The surface that this antibody Fv covers on the YolD-like protein is built around one face of a helix rich in glutamate and glutamine. Beside it lie a patch of hydrophobic side chains and an exposed glutamine from another part of the fold. All the structures and binding effects described here are computed rather than measured, and they may be mistaken.

The target sequence is: MSTAIPKPPKKKGASKKGPRPCMDEFEQQEAAELIQLAVQDNTELVFTVYRKYKEPDIIQGKIVKLEQQMGRIVVSEDPNTIHKIQFMDILKIETPS

The starting design is: VH: QVQLQESGPGLVKPSETLSLTCTVSGFDISFSTLHWVRQAPGKGLEWLGVILPLGTTNYNTPFTSRLTISVDTSKNQFSLKLSSVTAADTAVYYCARMFSYTFSHWGQGTLVTVSS VL: EIVLTQSPDFQSVTPKEKVTITCRASQSVGSRLHWYQQKPDQSPKLLIKHASTLESGIPSRFSGSGSGTDFTLTINSLEAEDAATYYCQQSYSSPLTFGQGTKLEIK

Predicted complex (target, then binder):
């Protein structure tokens, strides 16, 4: 079972009955690549974020801080809207369309 | 600029634990995919394992019971511990950053000799 | 586990000649096959990524081709500094594996 090598993605965030959804090893690798590139290039990302008891939040913005000890990413949607996103709550990261 | 540097004891006694640290700079360690690779003298490269952003690890099959990879974000370091070593574990140990699914940046390597 | 078999194991070559090194995978790896150069007492250096993409800063005399199971690294006009050991590596599935290496020496 590979954690550094892409496999066909499993469905995620689809089940509210089973264990809490999270990124599998392939999705974590993809997320790491996107985060590193976005920080380097100061570009926006779209985060799909797990919320207990409701639909996931969709947050688009720039990473302004990586708070490593807290395991979270600080994302600015605009100057007045700052999100602190726990990495373990991220279901998907993608570039804006 | 991205830099990685291995450090640790060059000599380890059989049955003890090999412990190495990789100190990084020029990228954020918390959200990176970090690997250990080794090379026995005169031999090829052998992948040992990886630590992923959520702290998930994946180890090459022969090492699943002996290998621990961990990260200390406050020090910009990640570590390798390999327990119960034998002479077969004598090798140059490299830390490496995976980017674009390739090992684009490597440490300089550190030789660890397992000998009584 | 995907086994990567390189050919040849060793080759003594004359400068300015064309060198071809092959890597055969025991099962398809798509284009997730990469090439590294390693000189004595140095860490590996990425040359070619994703079968055919030249890494930044690598001389254009290096090229790669192939997909699936059969891959080739080509050095079009060998230079003295190209004496090294070359490894292919797959990133298609865990465990990540390397070929056994191809050592090039200058005649």
């Amino acid at each position: 079972m590979s954690t550094a090598i892409p496999k066909p993605p499993k469905k995620k965030g689809a089940s509210k009955k089973g264990p809490r959804p999270c990124m599998d090893e392939f999705e974590q690798q993809e997320a790491a690549e996107l985060i590193q590139l976005a920080v380097q290039d100061n570009t926006e990302l779209v985060f799909t974020v797990y919320r207990k008891y409701k639909e996931p939040d969709i947050i688009q913005g720039k990473i302004v801080k990586l708070e490593q000890q807290m395991g979270r990413i600080v994302v600015s949607e605009d100057p007045n809207t700052i999100h602190k996103i726990q990495f373990m709550d991220i279901l998907k990261i993608e570039t804006p369309s | 600029q991205v830099q990685l540097q291995e450090s640790g004891p060059g000599l380890v006694k059989p049955s003890e634990t090999l412990s190495l640290t990789c100190t990084v700079s020029g990228f954020d360690i918390s959200f990176s995919t970090l690997h250990w690779v080794r090379q026995a003298p005169g031999k090829g490269l052998e992948w040992l394992g990886v630590i992923l952003p959520l702290g998930t690890t994946n180890y090459n099959t022969p090492f699943t019971s002996r290998l621990t990879i961990s990260v200390d974000t406050s020090k910009n370091q990640f570590s390798l511990k390999l327990s119960s070593v034998t002479a077969a574990d004598t090798a140059v140990y490299y830390c490496a950053r995976m980017f674009s699914y390739t090992f684009s940046h490597w440490g300089q390597g550190t030789l660890v000799t397992v000998s009584s | 586990e995907i086994v990567l078999t390189q050919s040849p194991d060793f080759q003594s070559v004359t400068p300015k000649e064309k060198v071809t090194i092959t890597c055969r995978a025991s099962q398809s790896v798509g284009s997730r096959l990469h090439w590294y150069q390693q000189k004595p007492d140095q860490s590996p250096k990425l040359l070619i990524k994703h079968a055919s993409t030249l890494e930044s800063g690598i001389p254009s005399r290096f090229s790669g081709s192939g997909s699936g199971t059969d891959f080739t690294l080509t050095i079009n006009s060998l230079e003295a500094e190209d004496a090294a050991t070359y490894y292919c590596q797959q990133s298609y599935s865990s465990p990540l594996t390397f070929g056994q290496g191809t050592k090039l020496e200058i005649k």

Binder residues carry H: for the heavy chain or L: for the light chain and are numbered sequentially along each chain; target residues have no prefix. At the start, the heavy chain dominates the interface. H:F31 lies against I35, L66, I73 and F87, while H:P53 and H:L54 also meet F87. H:S30 hydrogen-bonds to Q68, and CDR-H3 follows the helix from Q29 to Q36. Each round mutates the parent, meaning the best design so far, and is judged against it.

Round 1 makes H:T33→H in CDR-H1. Following this mutation, predicted binding is sharply reduced. The threonine rests against Q29, whereas the histidine variant has no reliable pose. A ring may be too bulky this close to the helix, and the threonine stays.

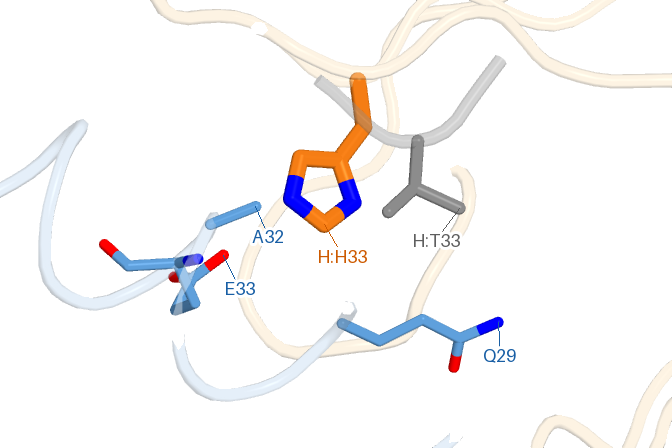
H:T33→H beside Q29, A32 and E33, with the old side chain gray, the new one orange and target residues blue. Dashes in these pictures mark polar contacts in a single prediction; only those that persist from model to model count as bonds in the text.

Round 2 tests H:L54→P in CDR-H2; the variant is predicted to bind less strongly than the parent. Leucine touches Q28, F87 and M88, and its backbone hydrogen-bonds to Q28. The variant cannot be placed with confidence, but proline's shorter reach and constrained backbone could compromise both kinds of contact.

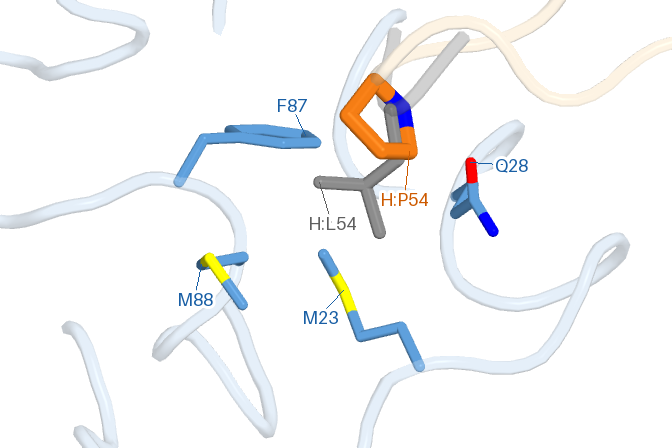
H:L54→P near Q28, F87 and M88, with the variant laid onto the parent's pose.

Round 3 brings H:F31→R in CDR-H1, and the computed binding verdict is much worse. Phenylalanine sits among I35, L66, I73 and F87, and no dependable pose emerges with arginine. The likely cost is putting a charge among hydrophobic side chains that cannot compensate for its lost water.

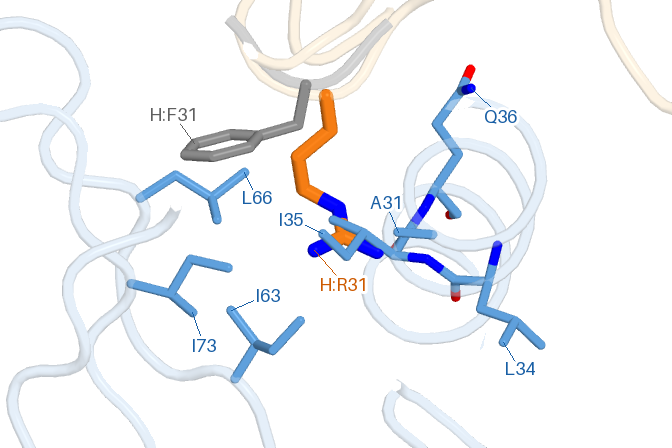
H:F31→R near I35, L66 and I73, with the variant laid onto the parent's pose.

Round 4 pairs H:L52→N in CDR-H2 with L:Y92→F in CDR-L3. Of parent and variant, neither is clearly the better predicted binder. Leucine's contact with E25 gives way to an asparagine that only grazes Q28 and A32, while L:F92 settles closer against I5 than the tyrosine does. The pose shifts, and H:F31 trades I73 and F87 for V39, I63 and K65. Gains and losses may cancel, and neither mutation is kept.

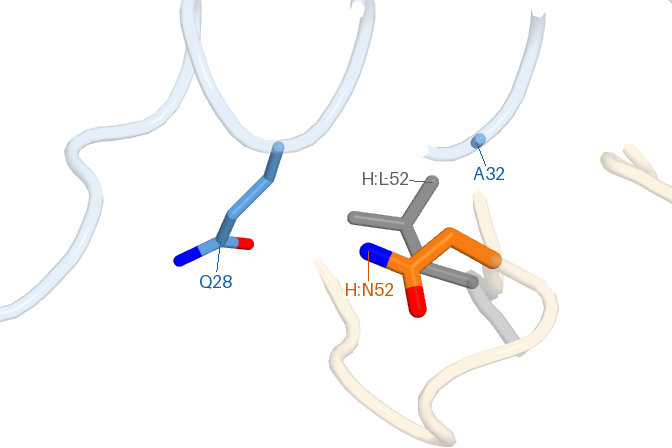
H:L52→N near Q28 and A32, with the parent laid onto the new pose.

In round 5, the variant with H:S32→D in CDR-H1 and H:S100→I in CDR-H3 shows poorer predicted binding. In the parent, H:S32 brushes A32 and Q36, and the backbone of H:S100 hydrogen-bonds to E33. Added negative charge near an acidic helix could hurt, as could added bulk beside E33, but the variant's pose is uncertain and the two effects cannot be separated.

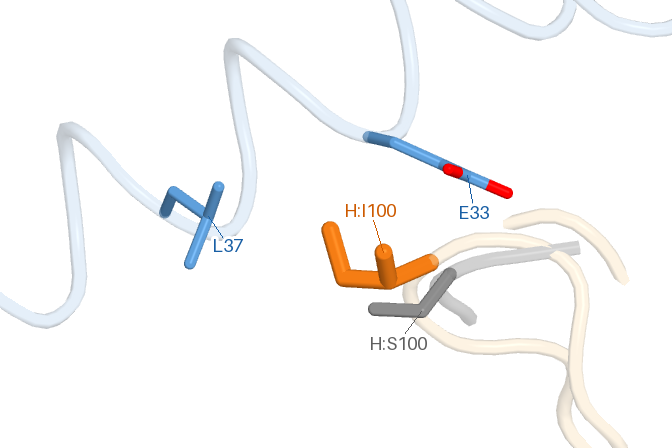
H:S100→I beside E33 and L37.

Round 6 makes H:S32→Y alone, after which modelled binding is reduced. Serine makes only glancing contact with A32 and Q36, and the tyrosine variant yields no trustworthy pose. A lightly engaged position does not necessarily have room for a large ring. The starting design remains the parent.

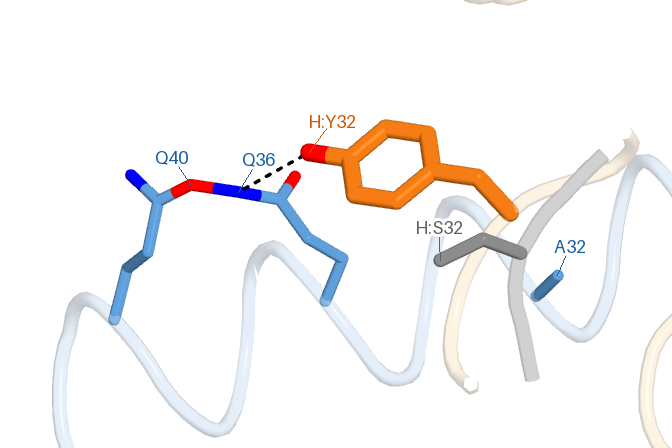
H:S32→Y beside A32, Q36 and Q40.

Round 7 assesses L:S94→R in CDR-L3; the variant is predicted to bind more strongly than the parent. Serine scarcely reaches T3 and I5, but the long, positive arginine forms a salt bridge with E25. The pose shifts too: the backbones of H:F31 and H:P53 hydrogen-bond to Q68 and H:F99 meets E33, while H:S30 loses its packing against Q68. Charge pairing plausibly drives the gain, and the mutation is carried forward.

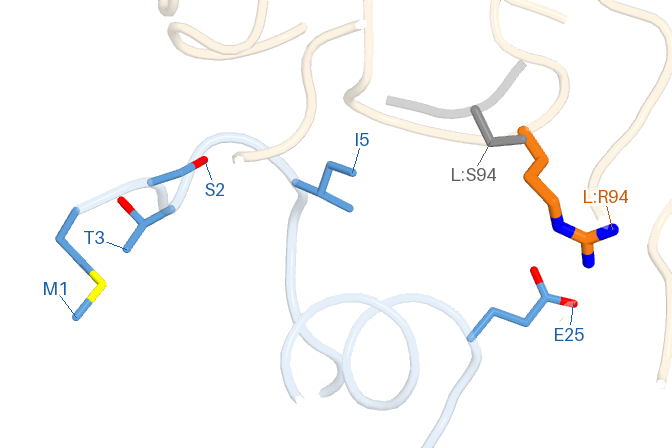
L:S94→R with T3, I5 and E25.

For round 8, H:P53→Y in CDR-H2, the predicted verdict is far weaker binding. Proline nestles against Q28 and F87 and makes a backbone hydrogen bond to Q68. With tyrosine, no convincing pose is found. The compact proline probably both shapes the loop and fits a space too tight for an aromatic ring.

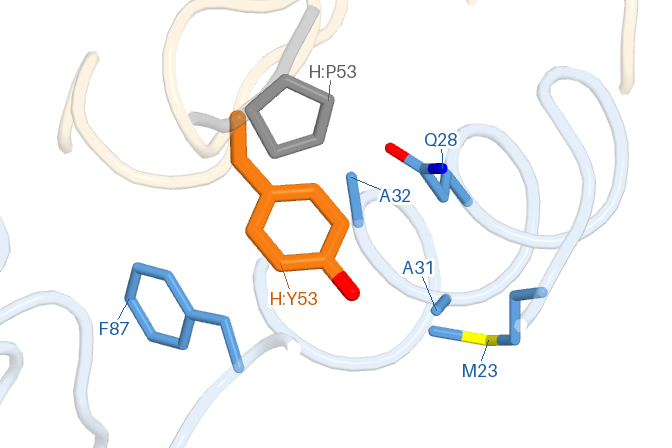
H:P53→Y among Q28, A32 and F87.

Round 9 combines H:D28→A in CDR-H1 with H:M98→F in CDR-H3. Of the two designs, the better predicted binder is the variant. Aspartate only skims L66, whereas the alanine's backbone hydrogen-bonds to Q36. Phenylalanine keeps methionine's packing against Q29, though not its backbone hydrogen bond. Nearby, H:I29 and H:S30 gain hydrogen bonds to Q68 as H:F31 loses one. Removing a negative charge and adding a rigid ring may each help, but neither is tested alone. Both join the parent.

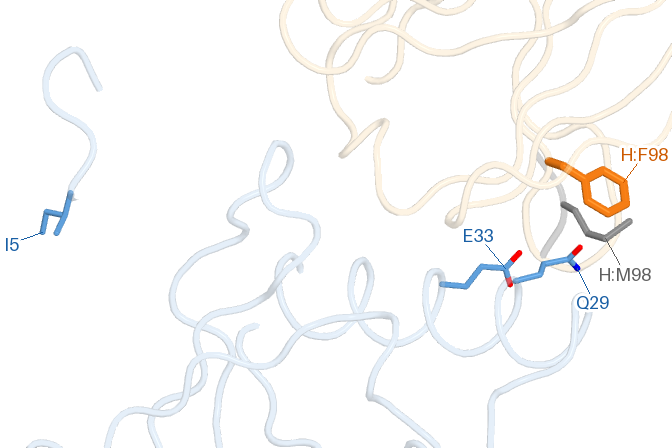
H:M98→F near I5, Q29 and E33.

In round 10, the H:F98→T variant shows much poorer computed binding. Threonine makes no lasting contact with the target. Although H:Y101 now meets Q29, it loses its hydrogen bond to E30, and some packing at Q68 and Q69 disappears. This position seems to need the reach of a large side chain, so phenylalanine stays.

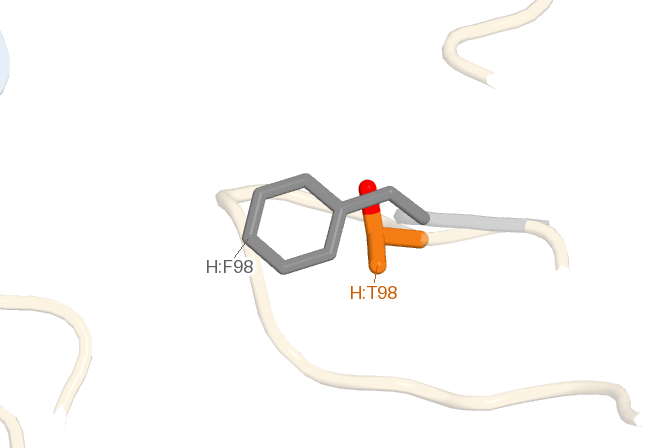
H:F98→T with the parent laid onto the new pose and no target residue close enough to draw.

Round 11 makes H:R97→Q in CDR-H3. Following the change, predicted binding is reduced. Glutamine hydrogen-bonds to Q36, which the parent's arginine hardly touches. However, H:A28 and H:F31 lose their backbone hydrogen bonds to that same residue, and H:F31 leaves I35. A new bond can apparently cost more than it earns when it displaces existing partners.

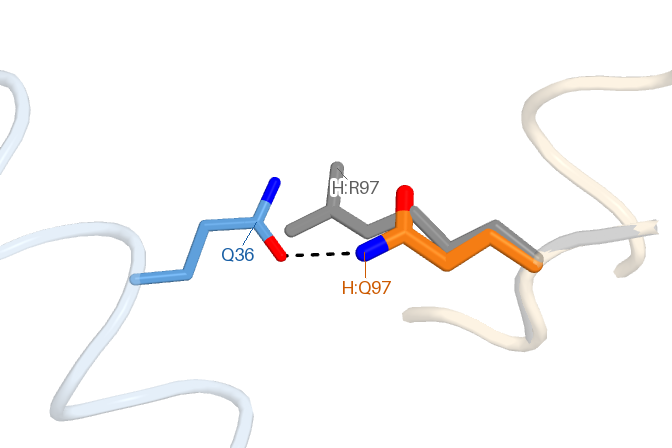
H:R97→Q beside Q36, with the parent laid onto the new pose.

Round 12 examines H:A28→V; this variant is expected to bind less strongly than the parent. Valine gains packing against Q36 and V39 but gives up the backbone hydrogen bond to Q36. The pose shifts, and hydrogen bonds to Q68 pass from H:I29 and H:S30 back to H:F31 and H:P53. The branched side chain may push CDR-H1 out of a more favorable seat, so alanine is retained.

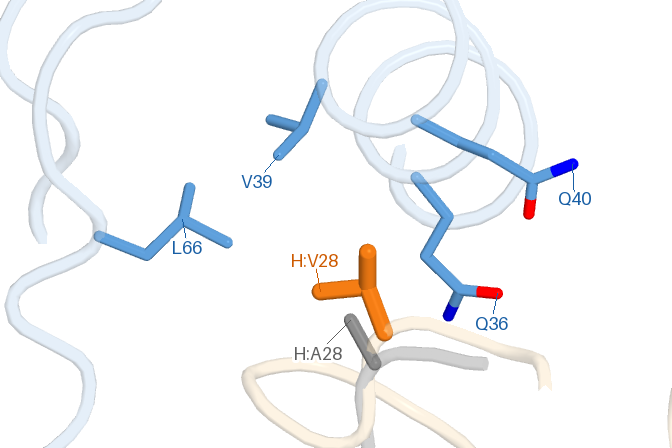
H:A28→V near Q36 and V39, with the parent laid onto the new pose.

Round 13 introduces H:L52→H, and the modelled binding verdict is an improvement. Histidine lies against E25 just as leucine does. H:T33 regains Q29 and H:T56 regains E25, while H:S30 loses a hydrogen bond to the Q68 backbone and H:P53 leaves A32. A polar ring may suit the glutamate while keeping a contact that asparagine loses, though the contacts alone do not settle this. The histidine is carried forward.

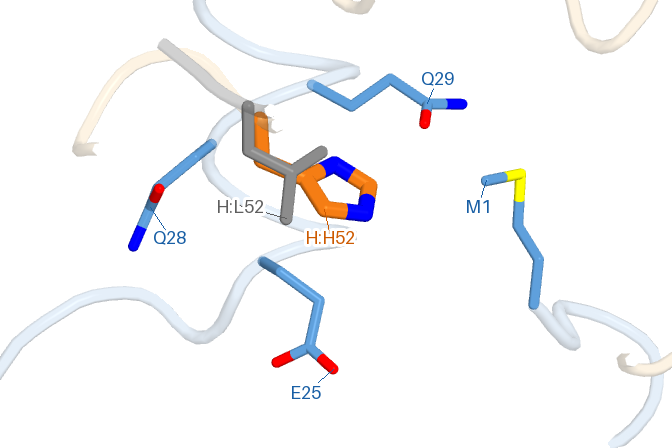
H:L52→H near E25, Q28 and Q29.

Round 14 makes L:R94→E. Between parent and variant, the better predicted binder is the parent. Arginine pairs with E25 and touches M1 and F26; glutamate holds on to none of them, and the pose shifts. This charge reversal supports the inference that a positive side chain is useful opposite E25.

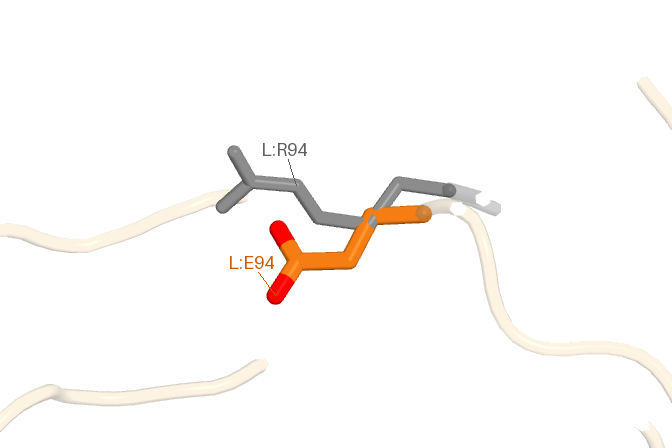
L:R94→E with the parent laid onto the new pose and no target residue near enough to show.

In round 15, the H:T33→G variant shows far poorer predicted binding. Glycine replaces packing against Q29 with a backbone hydrogen bond. Other hydrogen bonds appear, yet H:P53 loses Q28 and the framework residue H:T73 loses Q68 and Q69. Since both histidine and glycine fare badly, the site appears to need a side chain of about threonine's size.

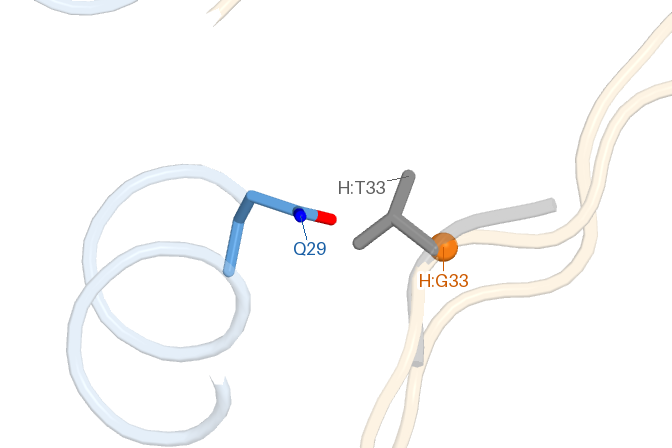
H:T33→G beside Q29.

Round 16 couples H:V50→M in CDR-H2 with H:R97→Q. Following these mutations, computed binding is greatly reduced. Glutamine again takes up Q36 at the expense of H:A28 and H:F31. Neither valine nor methionine at H:50 keeps contact with the target, so the contacts do not explain why the drop exceeds that of round 11. Methionine might disturb the antibody's own packing, but the parent has also changed since then.

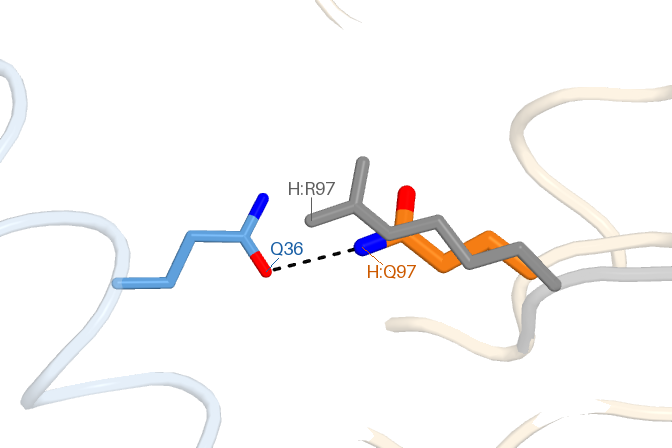
H:R97→Q beside Q36.

Round 17 tests H:S30→F in CDR-H1; the variant is predicted to bind more strongly than the parent. Serine's side-chain hydrogen bond to Q68 is lost, but the backbone bond survives, and the ring lies against Q68, G71 and F87. H:R97 also gains a hydrogen bond to Q36. Wider coverage of the hydrophobic patch probably outweighs the lost polar contact, and the mutation is kept.

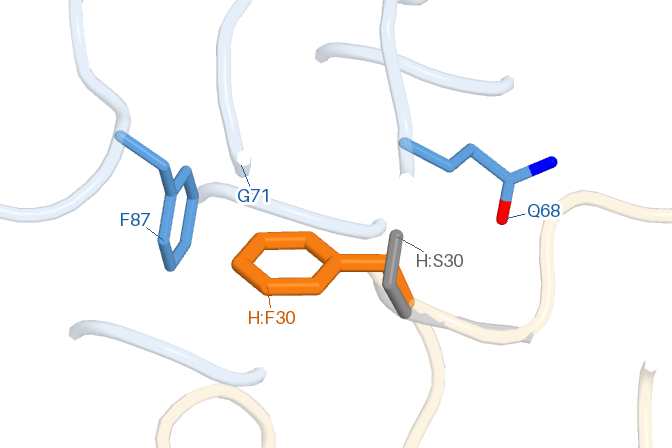
H:S30→F with Q68, G71 and F87.

Round 18 joins L:R32→W in CDR-L1 with L:Y92→R, and the predicted binding verdict is about steady. Both original residues rest on I5. Tryptophan instead meets T3 and A4, the new arginine just grazes A4, and H:Y101 picks up T3. Exchanging contacts along the target's N-terminal loop seems to bring little, and the parent is retained.

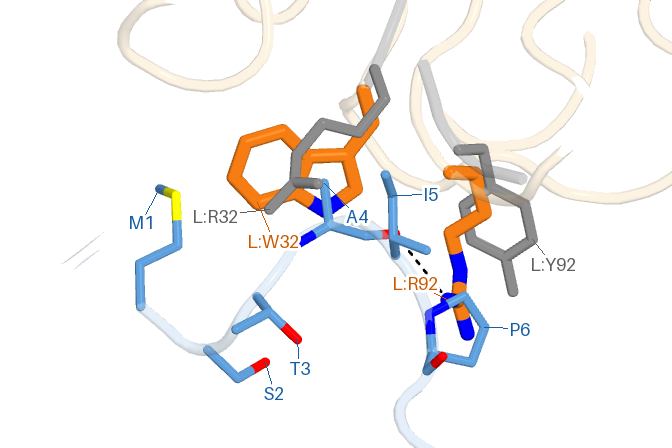
L:Y92→R and L:R32→W beside the target's loop from M1 to P6.

The best design overall carries H:D28→A, H:S30→F, H:L52→H, H:M98→F and L:S94→R. It is predicted to bind far better than the start, with a confidently modelled interface.

Its sequence is: VH: QVQLQESGPGLVKPSETLSLTCTVSGFAIFFSTLHWVRQAPGKGLEWLGVIHPLGTTNYNTPFTSRLTISVDTSKNQFSLKLSSVTAADTAVYYCARFFSYTFSHWGQGTLVTVSS VL: EIVLTQSPDFQSVTPKEKVTITCRASQSVGSRLHWYQQKPDQSPKLLIKHASTLESGIPSRFSGSGSGTDFTLTINSLEAEDAATYYCQQSYSRPLTFGQGTKLEIK

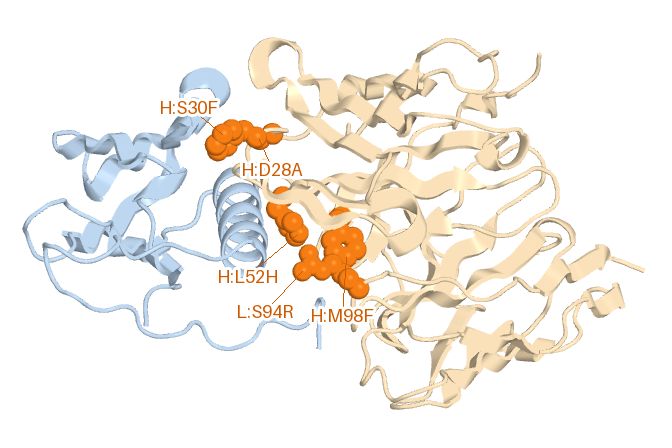
The whole final complex, with the target pale blue, the binder pale orange and the side chains that differ from the start as orange spheres.

Against this target, the predictions favor hydrophobic cover around F87: aromatic rings at H:30 and H:31, a compact proline at H:53 and leucine at H:54. They also favor a CDR-H1 backbone that can hydrogen-bond to Q36 and Q68, with small residues at H:28 and H:32 and arginine retained at H:97. At Q29, the preferred partners are threonine at H:33 and a large hydrophobic side chain at H:98. At E25, they are arginine at L:94 and histidine at H:52, while H:F99, H:S100 and H:Y101 hold the helix at E30, E33 and L37.

The predictions disfavor a charge in the hydrophobic patch, an acid facing E25, extra bulk at H:28, H:32, H:33 or H:53, and trimming the side chains at H:33 or H:98. A new contact is expected to help little, or to hurt, if it costs CDR-H1 its backbone bonds to Q36.